# A seminar walk along a two-helix binder

The target is a cyclic nucleotide-binding domain-containing protein from Cytophagales.

Target sequence: MTHPLLAYFAQFIPLSPVIEDAVAASFMHQSLKRGDYLLEAGQTASYAHFVVSGALRVFTHTERADITIWLGLAGSMVVSLPSFIERKPSPEWIQAIDDTRVYSVHYNALQQLYDAHPELDRLGRLLIERYAIQLREHGFSLRCHTTTERYENLLRQRPELFEQVPLTHIASFLGMTPQAMSLARAKR

Starting binder, 64 residues: MIKYKDLSKEERREIRRAYYKFILDLIKFFQNGYFDDDSEDVYDLFWKILPFFHKFYDEFFKED

Modelled complex:
Amino acid sequence: MTHPLLAYFAQFIPLSPVIEDAVAASFMHQSLKRGDYLLEAGQTASYAHFVVSGALRVFTHTERADITIWLGLAGSMVVSLPSFIERKPSPEWIQAIDDTRVYSVHYNALQQLYDAHPELDRLGRLLIERYAIQLREHGFSLRCHTTTERYENLLRQRPELFEQVPLTHIASFLGMTPQAMSLARAKR
Amino acid sequence: MIKYKDLSKEERREIRRAYYKFILDLIKFFQNGYFDDDSEDVYDLFWKILPFFHKFYDEFFKED
Repeated sequence: MTHPLLAYFAQFIPLSPVIEDAVAASFMHQSLKRGDYLLEAGQTASYAHFVVSGALRVFTHTERADITIWLGLAGSMVVSLPSFIERKPSPEWIQAIDDTRVYSVHYNALQQLYDAHPELDRLGRLLIERYAIQLREHGFSLRCHTTTERYENLLRQRPELFEQVPLTHIASFLGMTPQAMSLARAKR
Repeated sequence: MIKYKDLSKEERREIRRAYYKFILDLIKFFQNGYFDDDSEDVYDLFWKILPFFHKFYDEFFKED
């Protein structure tokens, strides 16, 4: 009965029927199988995604490691932010790590929504600010917390990740080896 | 003071693009560890400036 994307937006701003219709018309639903890519590095990220169900992983590669930048579960927005904002080839992949359903919006359609609806323009600012805070806190944790602290904090803050995401991806997200992850789990 | 809501569509697009780029640059700065062992003074300065930024932000983006 409830449109999940509209329910998510309603947490931040009041939604009029006009805004609800504009959002529903601009965001396209799609289904992905586990392993499907929404974005491959080198492509320009022309879409932002809201996860209805399943999980998306944002990641990059170095010569030494696969590095998970973000894990998006149901109820979150996912995008290759550098590519989406700068309109340049993405340094990141976005992959479904489970069967996943999303609502996706094209960059140009989103700008048109912002132009027409000041409430959505304000929402866009709130969402990017929220994302920036999350990434700052994560970066601080990677630099200043022990691996055990990172594990315990994530388990407390996002326990659903440990139910839905392979531990190897969680370890990558926390900057831990799989061995360090196993050790942290054994201790508590 | 001129408010964001009073700007033209084109002016709002330009400000929006600049603001999102500024936020992206902040994210990159935090992710890439520009606040490493010799950056303590820069980090402290950033946090001292932040209240002034919030005050400007509140006034500029203020709605009626």

Everything reported here, structures and changes in binding alike, was computed; none of it was measured.

## The first helix: positions 20 and 28

Our first candidate carried the swap Y20L. Following Y20L, the complex with the target was predicted to be much less stable, so the start remained the best design so far. Y20 sat midway along the binder's first helix, against the target's I85 and I128, with its side chain hydrogen-bonded to the backbone of the target's G124 and R125. L20 still touched I85 and I128, but both hydrogen bonds were gone. The likely reason is simple: leucine is greasy enough for the pocket but has no polar group to offer that backbone.

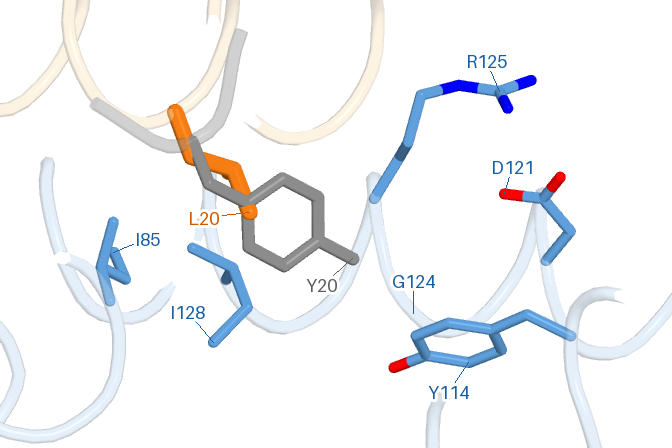
Y20L, with the old side chain in gray, the new one in orange, and the target's I85, Y114, D121, G124, R125 and I128 in blue. Throughout, dashed lines are the polar contacts of just the one model drawn; only those that persist from model to model count as bonds in the text.

Next came K28E, two turns further along the same helix. The K28E variant's affinity probably sank far below the running best, and the swap was dropped. K28 had formed a salt bridge with the target's E86. E28 had no lasting contact with the target at all. Glutamate carries the same negative charge as E86, so repulsion probably replaced attraction. A few new contacts appeared elsewhere, including one from H54 to the target's E129, but they did not make up for it in the prediction.

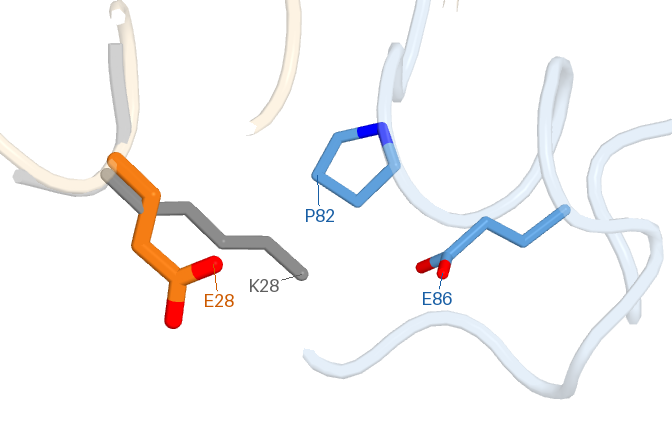
K28E, drawn with the target's P82 and E86.

## The two ends of the binder: positions 61 and 4

Now to the far end of the second helix, and the swap F61Y. Binding affinity following F61Y was predicted to turn out higher, and this became the best design so far. F61 had rested on the target's R125 alone. Y61 reached P118, D121 and R122, and hydrogen-bonded to D121 and R125. The added hydroxyl probably helped, since this patch of the target is rich in charged groups. The whole binder also shifted a little, though, and Y4 and R12 picked up bonds to the target's backbone, so the hydroxyl may not deserve all the credit.

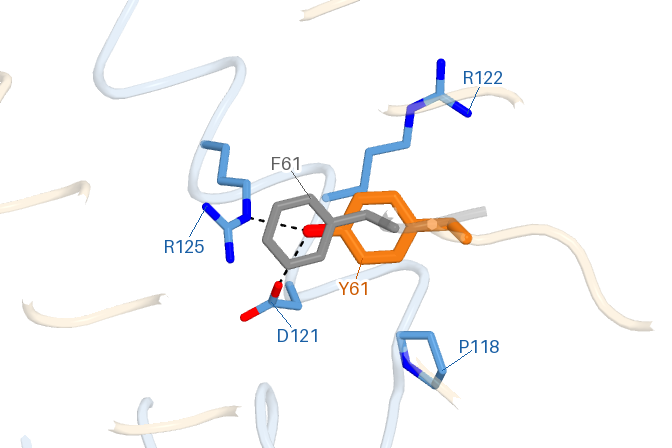
F61Y, with the old binder laid onto the new pose and the target's P118, D121, R122 and R125 drawn.

With Y61 in place, the next candidate was Y4F, in the loop ahead of the first helix. Following Y4F, the complex was predicted to be much less stable, and Y4 stayed. Its side chain had hydrogen-bonded to the backbone of the target's Y114 while resting against P118 and D121. F4 held none of this. Phenylalanine differs from tyrosine only by the missing hydroxyl, so the lost hydrogen bond is the natural suspect. R12 also let go of the backbone of the target's D115.

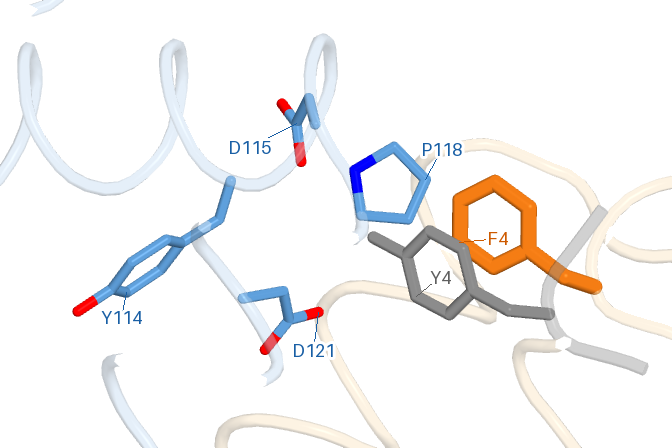
Y4F, drawn with the target's Y114, D115, P118 and D121.

## Positions 28, 61 and 24

Back to position 28, this time with K28P. The K28P variant's affinity probably fell far below the running best, so the lysine was kept. The salt bridge to the target's E86 vanished again, and P28 made no lasting contact in its place. As with K28E, the loss of a positive charge opposite E86 probably mattered. It was not the only change: Y4, at the other end of the helix, lost its hold on Y114, P118 and D121.

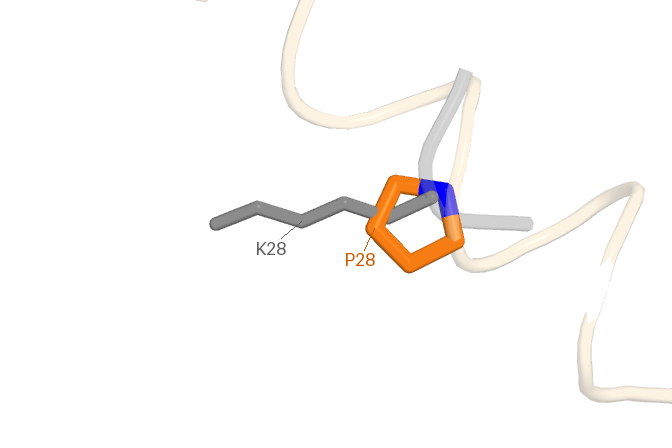
K28P, with the old binder laid onto the new pose; no target residue lies close enough to be drawn.

Position 61 came up again, with Y61W. Binding affinity following Y61W was predicted to turn out lower, and Y61 remained. W61 touched only the target's R125, giving up P118, D121 and R122 along with both hydrogen bonds. Tryptophan is aromatic too, so an aromatic ring alone was probably not enough here. Y4 swung back from the backbone of Y114 to D121, the partner it had in the start.

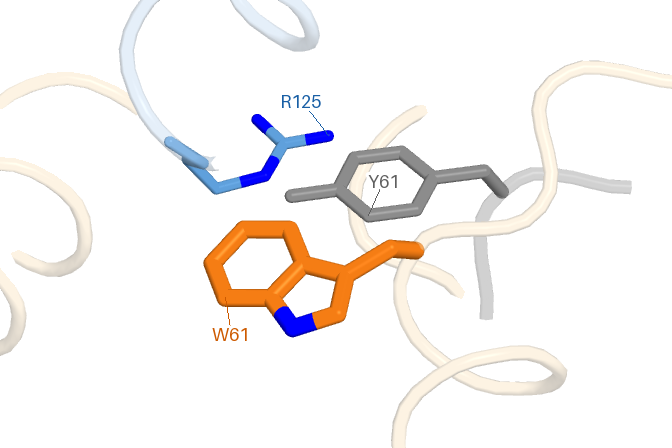
Y61W, with the old binder laid onto the new pose and the target's R125 drawn.

Then L24K, one turn before K28. Following L24K, the complex was predicted to be much less stable, and the swap was not kept. L24 had nestled among the target's P82, I85 and E86. K24 still met I85 and E86 but lost P82. Being near E86 might sound good for a lysine, yet no salt bridge formed. A charged side chain probably suits this largely greasy spot poorly. Y20 also lost its contacts with G124 and R125.

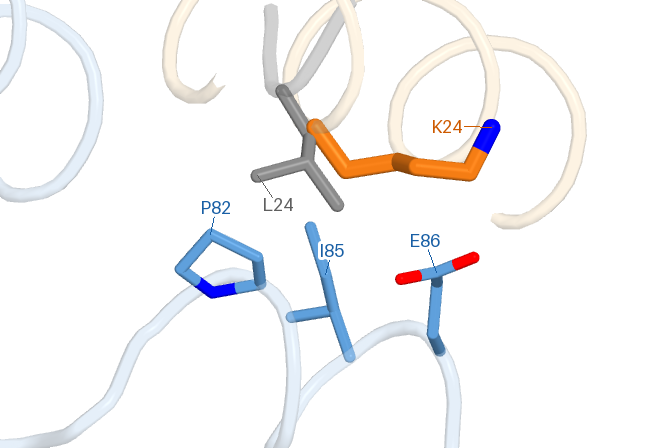
L24K, drawn with the target's P82, I85 and E86.

## The middle of the second helix: positions 54, 47 and 51

H54M moved us onto the second helix. The H54M variant's affinity probably sank below the running best, so H54 stayed. The histidine had leaned on the target's L126 and hydrogen-bonded to E129. M54 lay against E129 and I133 instead, with no hydrogen bond. Methionine's side chain is nonpolar, which probably makes it a weaker partner for the charged E129.

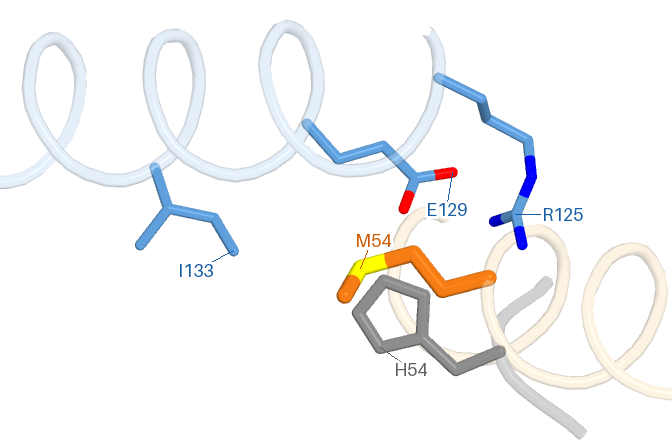
H54M, with the old binder laid onto the new pose and the target's R125, E129 and I133 drawn.

Two turns earlier in that helix came W47F. Binding affinity following W47F was predicted to turn out higher, and F47 joined Y61 in the best design so far. The contacts don't tell us why: W47 had rested on the target's I133, and F47 did just the same. What we can say is that the smaller aromatic ring kept the one contact this position had.

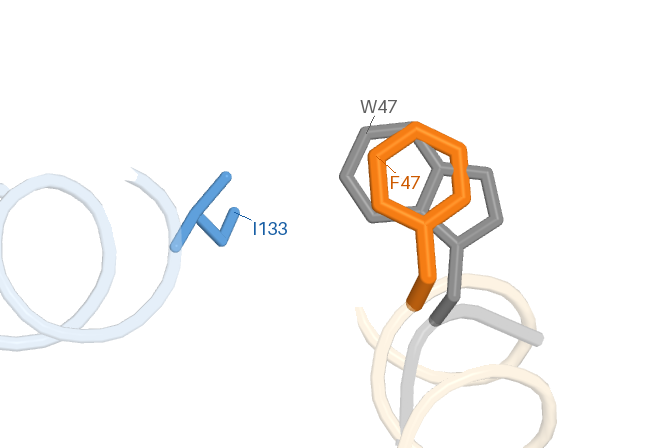
W47F, drawn with the target's I133.

P51L fell between those two positions. Following P51L, the complex was predicted to be less stable, and P51 was retained. Neither side chain had a lasting contact with the target, so nothing at position 51 itself explains the drop. The changes were at a distance: Y4 and R12 lost their bonds to the backbone of Y114 and D115, and F35 came away from the target's G139.

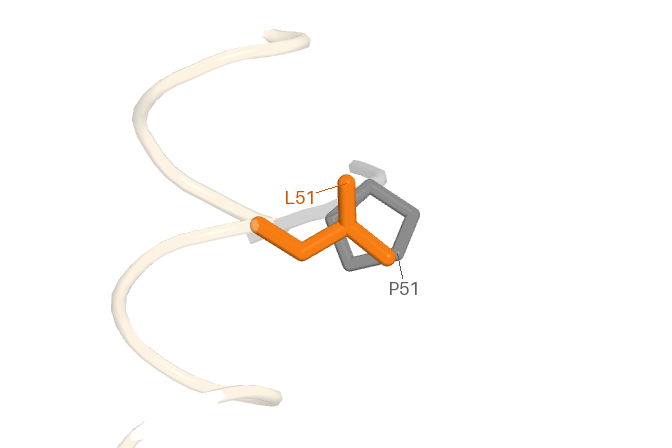
P51L, with the old binder laid onto the new pose; no target residue lies close enough to be drawn.

Position 54 returned with H54R. The H54R variant's affinity probably dropped far below the running best, and histidine held its place. This one is a puzzle locally: R54 still touched L126 and formed a salt bridge with E129, which looks like a fair trade on paper. Elsewhere, R12 and R13 both lost contacts with the target's D115, which may be part of the cost.

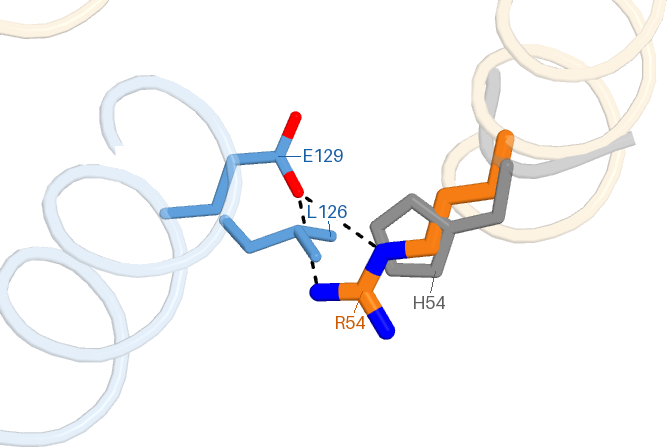
H54R, drawn with the target's L126 and E129.

H54K followed. Binding affinity following H54K was predicted to turn out much lower, so again H54 stayed. K54 also made a salt bridge with E129, but lost L126. Meanwhile, the binder's E40 lost its own salt bridge with the target's R136. Taken with H54R, this suggests that a full positive charge facing E129 was no substitute for the histidine, though the contacts don't say why.

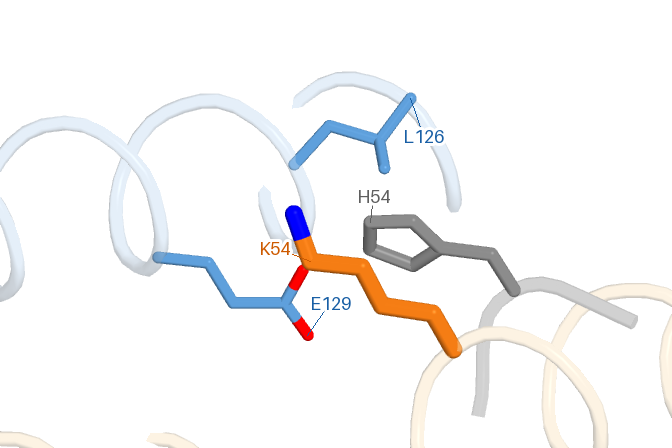
H54K, drawn with the target's L126 and E129.

## Positions 15, 30 and 61

I15W returned us to the first helix. Following I15W, the complex was predicted to be much less stable, and I15 was kept. The isoleucine had only grazed the target's R125, and W15 made no lasting contact. So little was lost locally that the cause probably lies in tryptophan's bulk, which may have disturbed its surroundings. Y4 and R12 both lost their bonds to the target's backbone.

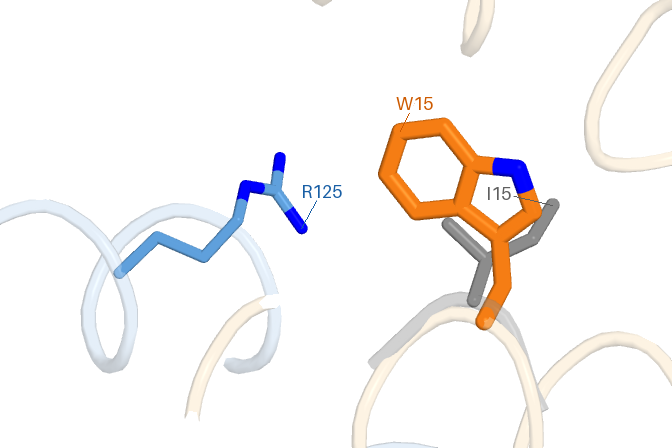
I15W, drawn with the target's R125.

F30Y sat near the end of that helix. The F30Y variant's affinity probably fell far below the running best, and F30 stayed. Counting contacts would mislead us here. F30 had rested on R136 alone, whereas Y30 also reached G139 and R143 and hydrogen-bonded to R143 and to the backbone of R136 and F140. The contacts at position 30 don't explain the result, although Y4, R12 and F35 each lost a contact elsewhere.

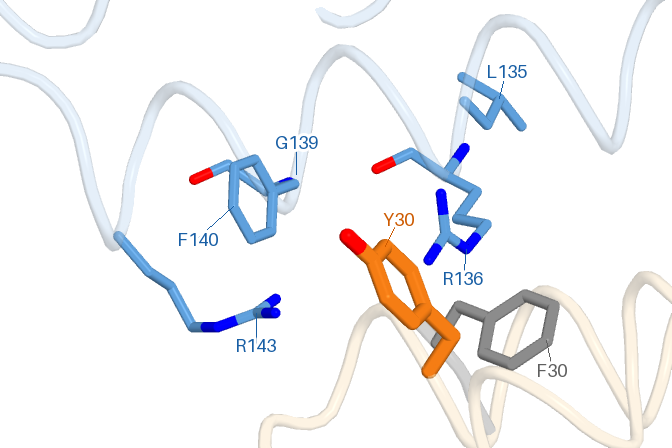
F30Y, drawn with the target's L135, R136, G139, F140 and R143.

And then Y61F, which took position 61 back to its original residue while keeping F47. Binding affinity following Y61F was predicted to turn out much lower, and Y61 remained. F61 fell back to R125 alone, losing P118, D121, R122 and both hydrogen bonds. That again points to the hydroxyl, although Y4 shifted back towards D121 here as well.

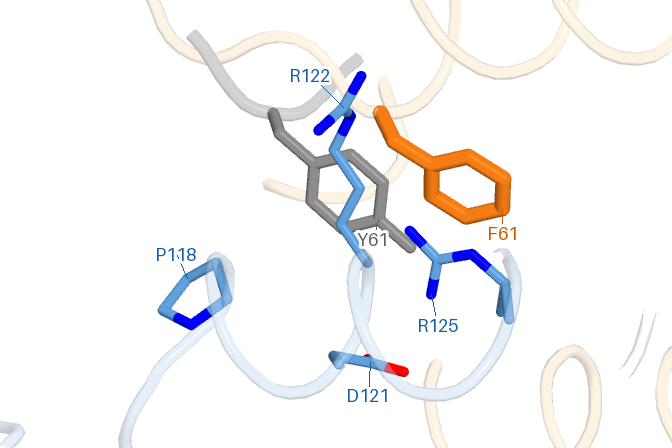
Y61F, drawn with the target's P118, D121, R122 and R125.

That was the last candidate. The best design overall carries F61Y and W47F, and is predicted to bind far more strongly than the start.

Final binder: MIKYKDLSKEERREIRRAYYKFILDLIKFFQNGYFDDDSEDVYDLFFKILPFFHKFYDEFYKED

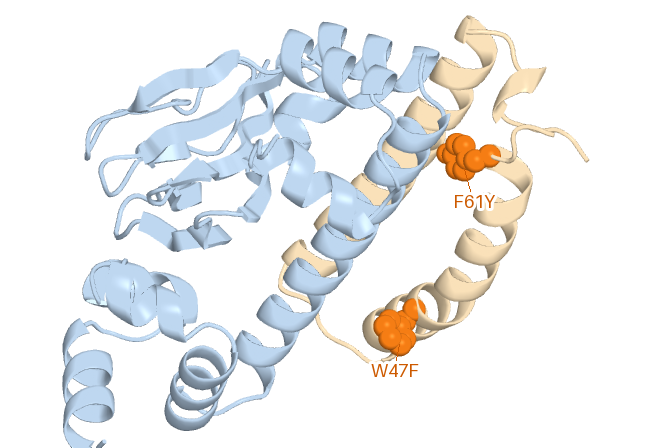
The whole final complex, target in pale blue and binder in pale orange, with the side chains that differ from the start as orange spheres.

## What this target wants from a binder

The predictions favor tyrosine at both ends of the binder. At 61, tyrosine outranked phenylalanine and tryptophan beside the target's D121 and R125; at 4, its hydroxyl appears to matter near Y114. Midway along the first helix, Y20 needs both its ring and its polar group, L24 should stay greasy against P82 and I85, and K28 should keep its positive charge opposite E86.

On the second helix, histidine was favored at 54 over methionine, arginine and lysine, and phenylalanine over tryptophan at 47, for reasons the contacts leave open. R13 and R16 also form salt bridges with the target's acidic D115, and R16 with D121, but neither arginine was tested.

As for what to avoid, the predictions disfavor a negative charge or a proline at 28, a lysine at 24, and loss of the hydroxyl at 4 or 61. They also speak against tryptophan at 15, leucine at 51 and tyrosine at 30. That last case carries a wider lesson: extra contacts did not guarantee a better prediction.